A minibinder against a VOC family protein

The starting design was a 66-residue helical minibinder that laid its second and third helices across strands and an adjoining loop of its target, a VOC family protein. None of these binders was made or tested, so every structure and outcome here is a prediction.

Target sequence: MPPSVTGFSHLSLSVADRDKSVQWYGDVLGFTPFHVQDDDRWLETICILPGRLTVLGLVQHRDAAGPFDHRRAGLDHLAFAVDDRAALEEWYARLVDLGVTCSPVAETPFGPVLCFRDPDDVQLELFAMEPADPPADSPG

Starting binder: MRSRSRKLNDEELKKYAKEIMEAYEEVSKKVDDPELLEFIANMIEITLEEKSEENAKNLIKFLRKQ

In silico complex, binder last:
Amino acid sequence: MPPSVTGFSHLSLSVADRDKSVQWYGDVLGFTPFHVQDDDRWLETICILPGRLTVLGLVQHRDAAGPFDHRRAGLDHLAFAVDDRAALEEWYARLVDLGVTCSPVAETPFGPVLCFRDPDDVQLELFAMEPADPPADSPG
Amino acid sequence: MRSRSRKLNDEELKKYAKEIMEAYEEVSKKVDDPELLEFIANMIEITLEEKSEENAKNLIKFLRKQ
């Protein structure tokens, strides 16, 4: 019998400036630094959201190869969940107030989304899955 | 770009451990997610074994934000 994965554990992003990214993710999304891992070739700060097991690593490599580009094979975007459209509208106002590069709330087939950029131009999303409408009960 | 965090001596470690455990107790009253509590408990053990001043401070700051 094959083993099974029990869920998503964590994601690490390569960043140009770890200190800057730690501050940014904390200020913007509430990720709190939790632990630093030190290696000869890289330095990582592990961050977590308060009250949730949502873990993000921010890794600065000594020999970084270049800036982020979503068109290279790898990461296209990273999405975080929020409760609903009202939350997304509140987030949009907050991101504008913080001076974060972002677009207005947009529609997708799966629900509304708010796109923005981190300090390395990684595309981030806040996403609210829209509940399906109940089926119509009565004939036309 | 590596820097090593300062190591805590025994007296400092005892002081940080007490503060960490007090903060963890408060978090355990508020959080009812057993996977999160287990993760935090594991990271406390790792941090105290490392004796890293930086990580002990980070952990206290994190716990107080819960």

The binder's F39, M43, L59 and F62 gathered around target F34, with F39 and F62 also reaching target I48. On one side, binder L36 and Q66 covered the target's P50 to L53 stretch. On the other, binder E50 hydrogen-bonded to target H35, and binder N55 to the backbone of target V36. Near the binder's N-terminus, R2 formed a salt bridge with target D38. Each round made swaps in the best binder so far, the baseline.

Round 1. The R2G/E54P variant looked, in prediction, like a far worse binder than the baseline and was dropped. R2 had paired with target D38 and E54 had rested on target V36, but the variant could not be placed reliably. Glycine cannot make that salt bridge, and proline may have disturbed helix 3; either could have mattered.

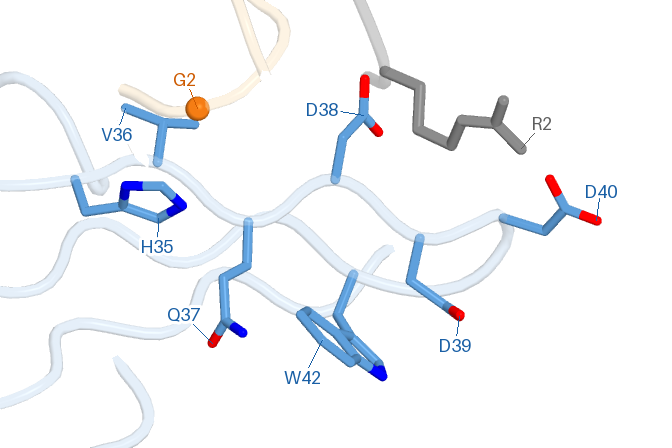
R2G near target V36 and D38, with the variant laid onto the earlier pose, the old side chain gray, the new one orange and target residues blue. Dashes in these pictures mark polar contacts in a single prediction; a bond that most other predictions lack is treated as absent in the text.

Round 2. M1Q/M43F was predicted to strengthen binding and became the baseline. In helix 2, F43 kept methionine's contacts with target F34 and H35 and added target I46, plausibly because a ring filled this hydrophobic patch better. Q1 settled against target R62, which M1 had only grazed, so the credit could not be assigned. Elsewhere, binder F39 reached target V55, and E50 lost its hydrogen bond to target H35.

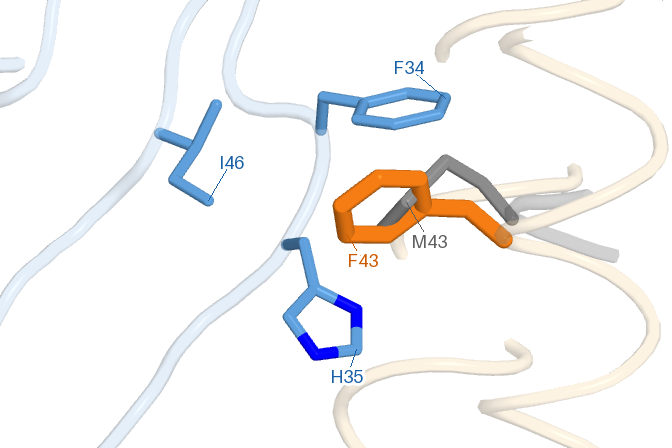
M43F beside target F34, H35 and I46.

Round 3. Against the new baseline, the predicted binding of F43Y/N58F was judged far worse. The contacts did not explain it: Y43 met the same target residues as F43, and F58 in helix 3 lay against target P33, F34 and V36, which asparagine had hardly reached. A buried hydroxyl at 43 or crowding at 58 was possible. Neither swap was kept.

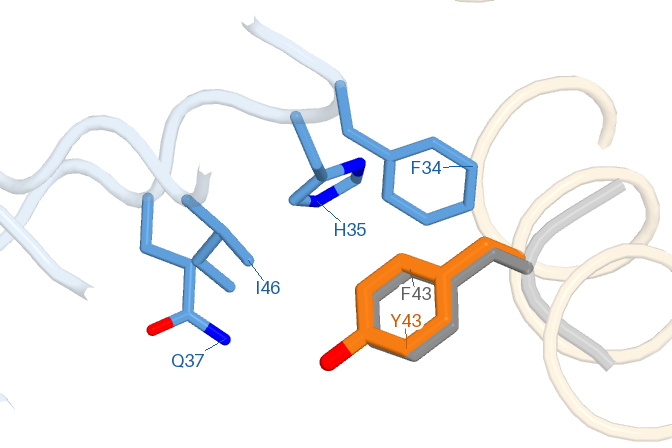
F43Y among target F34, H35, Q37 and I46.

Round 4. L36D/F62R came out of the modelling as a much poorer binder and was discarded. L36 had lain along target G51, R52 and L53, and F62 against target T32, F34 and I48. No convincing bound arrangement remained, probably because charged side chains were a poor match for these largely nonpolar contacts.

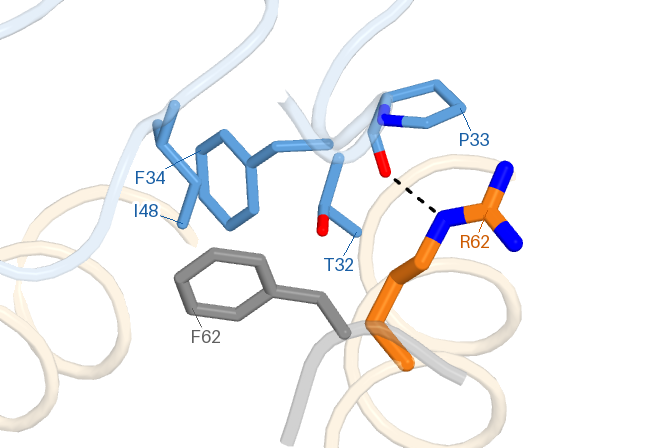
F62R beside target T32, F34 and I48.

Round 5. F39G/F43Y was predicted to weaken binding greatly, so the baseline stood. Between them, these helix 2 rings had covered target F34, H35, I46, I48, L53 and V55, and the variant had no dependable position on the target. Glycine may have loosened the helix. Tyrosine at 43 had now appeared in two large losses, though never alone.

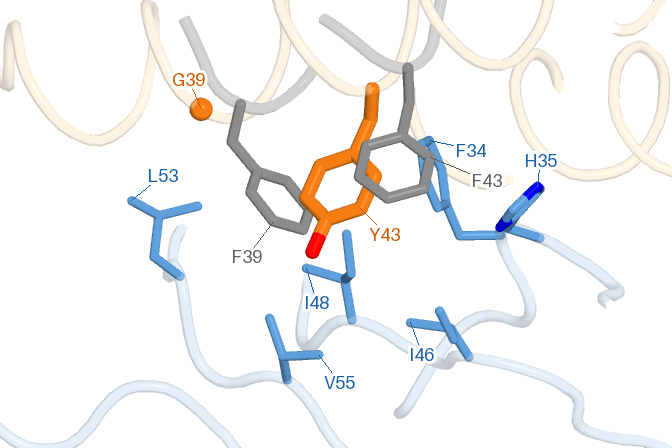
F39G/F43Y with target F34, H35, I46, I48, L53 and V55.

Round 6. For N55Q/K65R, computed binding was judged far below the baseline's, and both swaps were dropped. In helix 3, N55 had hydrogen-bonded to target H35 and the backbone of target V36, while K65 had leaned on target T32. The variant's placement was uncertain. Glutamine's extra carbon may have pushed the amide out of register, although arginine could also have contributed.

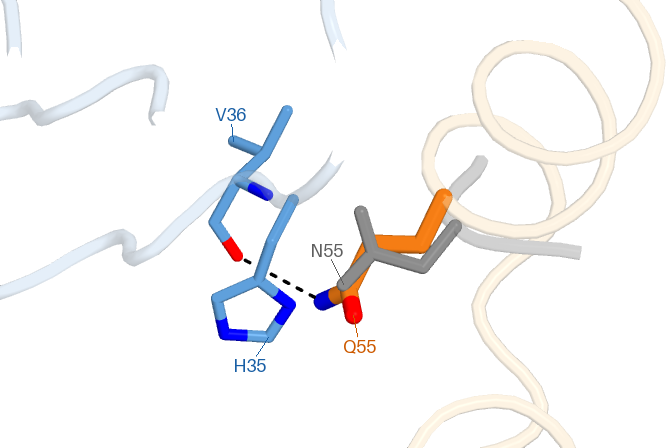
N55Q next to target H35 and V36.

Round 7. The F43K/F62L variant looked far weaker in the model and was set aside. Both phenylalanines had touched target F34, and without them no clear binding mode emerged. Lysine would bring a charge beside target I46, and leucine might not span the surface from target T32 to I48.

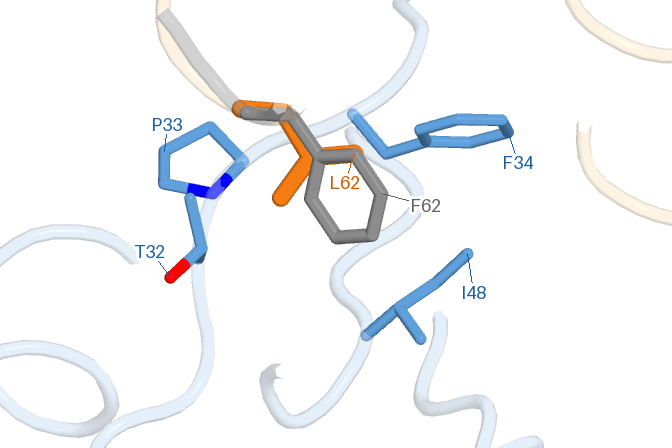
F62L near target T32, F34 and I48, with the variant laid onto the earlier pose.

Round 8. N55H/L59Y was predicted to reduce binding sharply and was not kept. N55's hydrogen bonds and L59's contact with target F34 gave way to an ill-defined complex. Histidine probably could not reproduce the amide's geometry, and tyrosine may have been too bulky for leucine's place on helix 3.

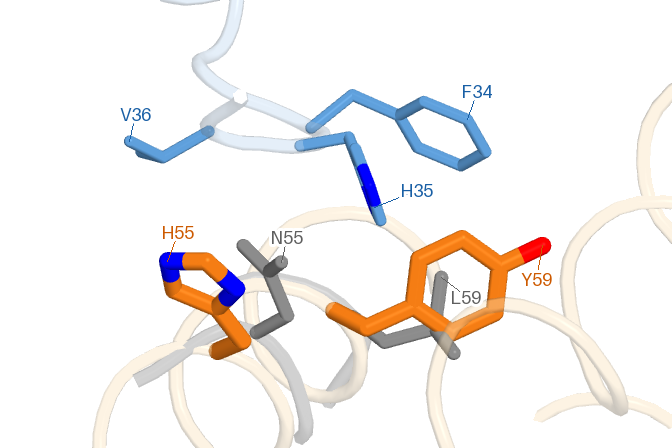
N55H/L59Y near target F34, H35 and V36, with the variant laid onto the earlier pose.

Round 9. Set against the baseline, S3A/Q66W was judged worse in predicted binding and was rejected. At the C-terminus, tryptophan touched target P50 and G51 but lacked glutamine's hydrogen bond to the G51 backbone. Alanine lost serine's faint contact with target D38, while binder E35 gained one with target L53. The missing hydrogen bond seemed the likeliest cost.

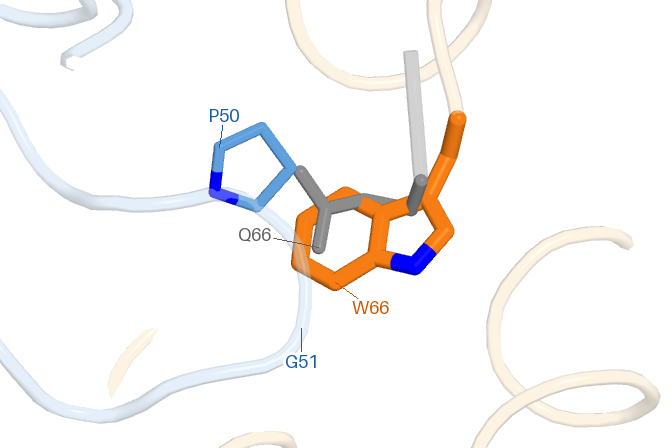
Q66W beside target P50 and G51.

Round 10. F43L/E50M looked like a far worse binder in the computation, leaving the baseline unchanged. The variant found no reliable seat on the target. Since E50 had by then only brushed target H35, suspicion fell mainly on position 43, where leucine may not have bridged target F34, H35 and I46 as the ring had.

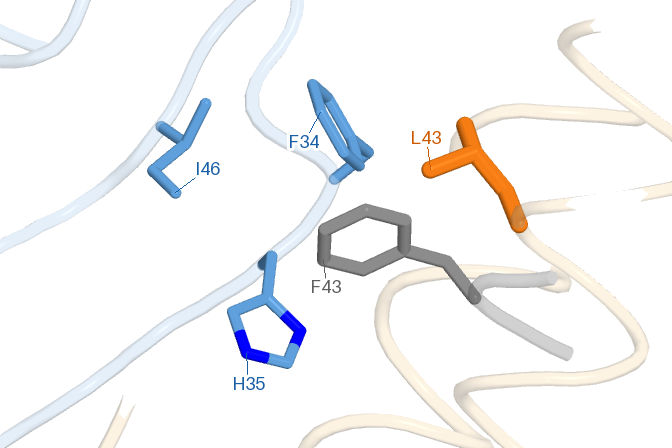
F43L with target F34, H35 and I46.

Round 11. N55Y/F62W was predicted to weaken binding severely and was discarded. Its bound position was too uncertain to read contacts from. Tyrosine was unlikely to preserve N55's bonds to target H35 and V36, and tryptophan may have overfilled F62's place against target F34 and I48.

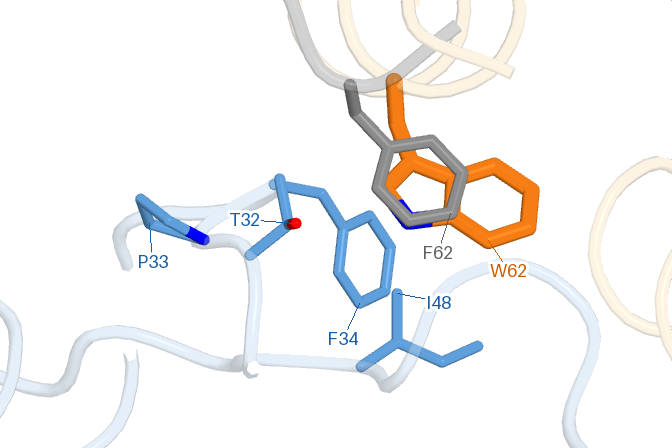
F62W near target T32, F34 and I48.

Round 12. The modelled binding of Q1M/R2Q was judged about equal to that of the baseline, which was retained. R2 had made salt bridges with target D38 and D40 and a hydrogen bond to the D38 backbone, whereas Q2 only skimmed target L43. M1 kept the contact with target R62 and added target W42, L43 and Q60. Either the gains offset the losses or this terminal loop contributed little.

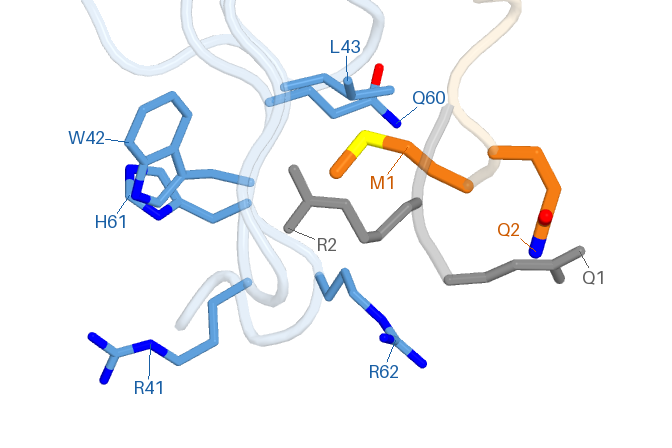
Q1M/R2Q near target W42, L43, Q60 and R62, with the old binder laid onto the new pose.

Round 13. The F39T/N58L variant looked like a better binder in prediction and became the baseline. Threonine kept only target L53 from phenylalanine's broad footprint, while leucine turned N58's glancing approach into close contact with target P33, F34 and H35. That nonpolar packing may have driven the gain, though the swaps were not separated. At least alongside L58, the ring at 39 was dispensable.

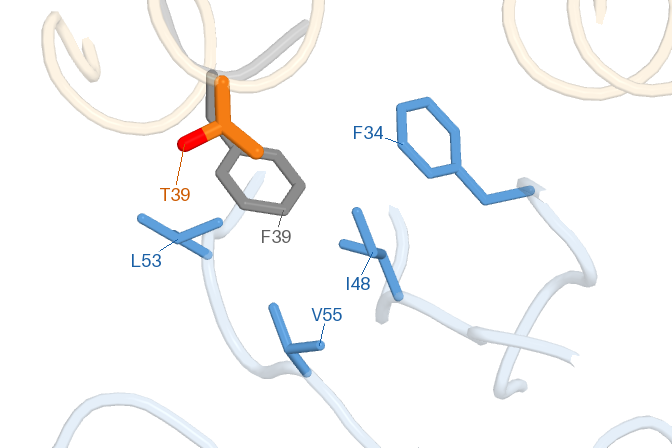
F39T with target F34, I48, L53 and V55.

Round 14. E35W/L59G was predicted to weaken binding and was dropped. Tryptophan in helix 2 stayed at the fringe of target L53, as glutamate had, while glycine gave up most of L59's contact with target F34. That loss, perhaps with a less stable helix 3, was the more plausible cause.

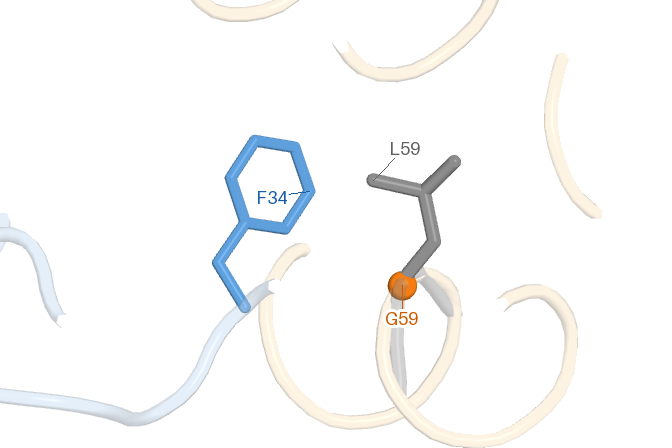
L59G opposite target F34.

Round 15. Compared with the baseline, E35R/F62Y was judged better in computed binding, and both swaps were carried forward. Tyrosine preserved the ring's contacts with target T32, F34 and I48 and added a hydrogen bond to the backbone of target L49. R35, like E35, scarcely met target L53, and binder R2 lost its salt bridge with target D38. The new hydrogen bond offered the simplest explanation, though the charge reversal could have helped.

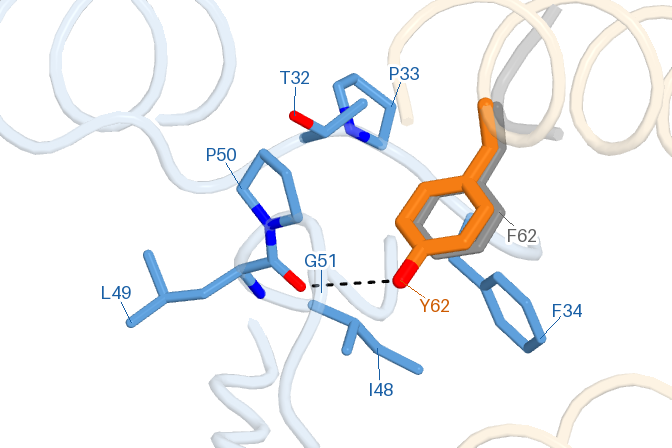
F62Y beside target T32, F34, I48 and L49.

Round 16. R4S/S5G looked neither better nor worse in predicted binding, so the baseline stayed. In the N-terminal loop, serine reduced R4's salt bridge with target D38 to a passing touch, and position 5 had no lasting target contact before or after. The salt bridge apparently added little, as is common for exposed ion pairs.

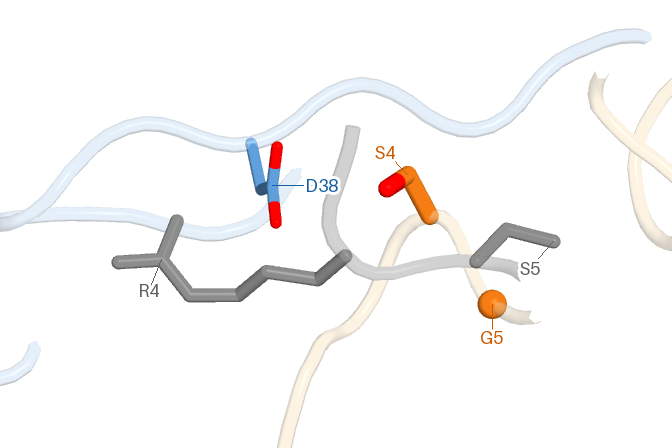
R4S/S5G near target D38, with the old binder laid onto the new pose.

The best design came from round 15. It carried M1Q/E35R/F39T/M43F/N58L/F62Y and was predicted to bind far better than the start.

Final binder: QRSRSRKLNDEELKKYAKEIMEAYEEVSKKVDDPRLLETIANFIEITLEEKSEENAKLLIKYLRKQ

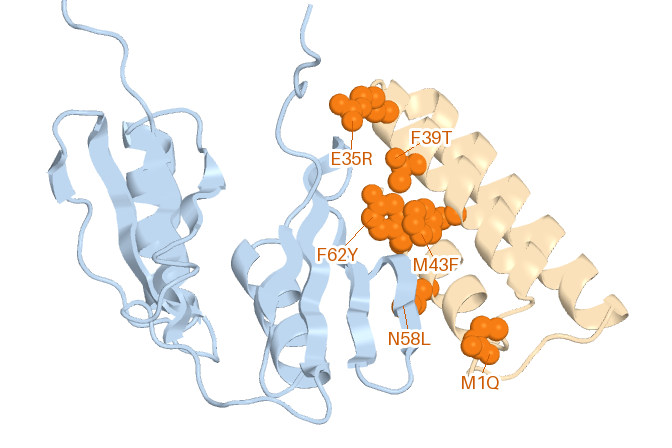
The final complex, with the target pale blue, the binder pale orange and side chains that differ from the start as orange spheres.

The predictions favored a binder that surrounded target F34 with hydrophobic side chains, here I40, F43, L58, L59 and Y62. Because swaps came in pairs, each preference is an inference. Position 43 did best with phenylalanine reaching target I46, positions 58 and 59 with leucine, and position 62 with tyrosine, whose ring covered target I48 while its hydroxyl could reach the target backbone. Threonine sufficed at 39. Around this core, the favored design kept L36 against target G51 to L53, and amides at N55 and Q66 bonded to the backbone of target V36 and G51.

The predictions disfavored variants with a charge at binder position 36, 43 or 62, tyrosine or leucine at 43, leucine or tryptophan at 62, larger side chains at 55, or glycine or proline at the helical positions tried. The N-terminal salt bridges could be given up with little predicted cost, so a close nonpolar fit edged by hydrogen bonds to the target backbone appeared to matter most.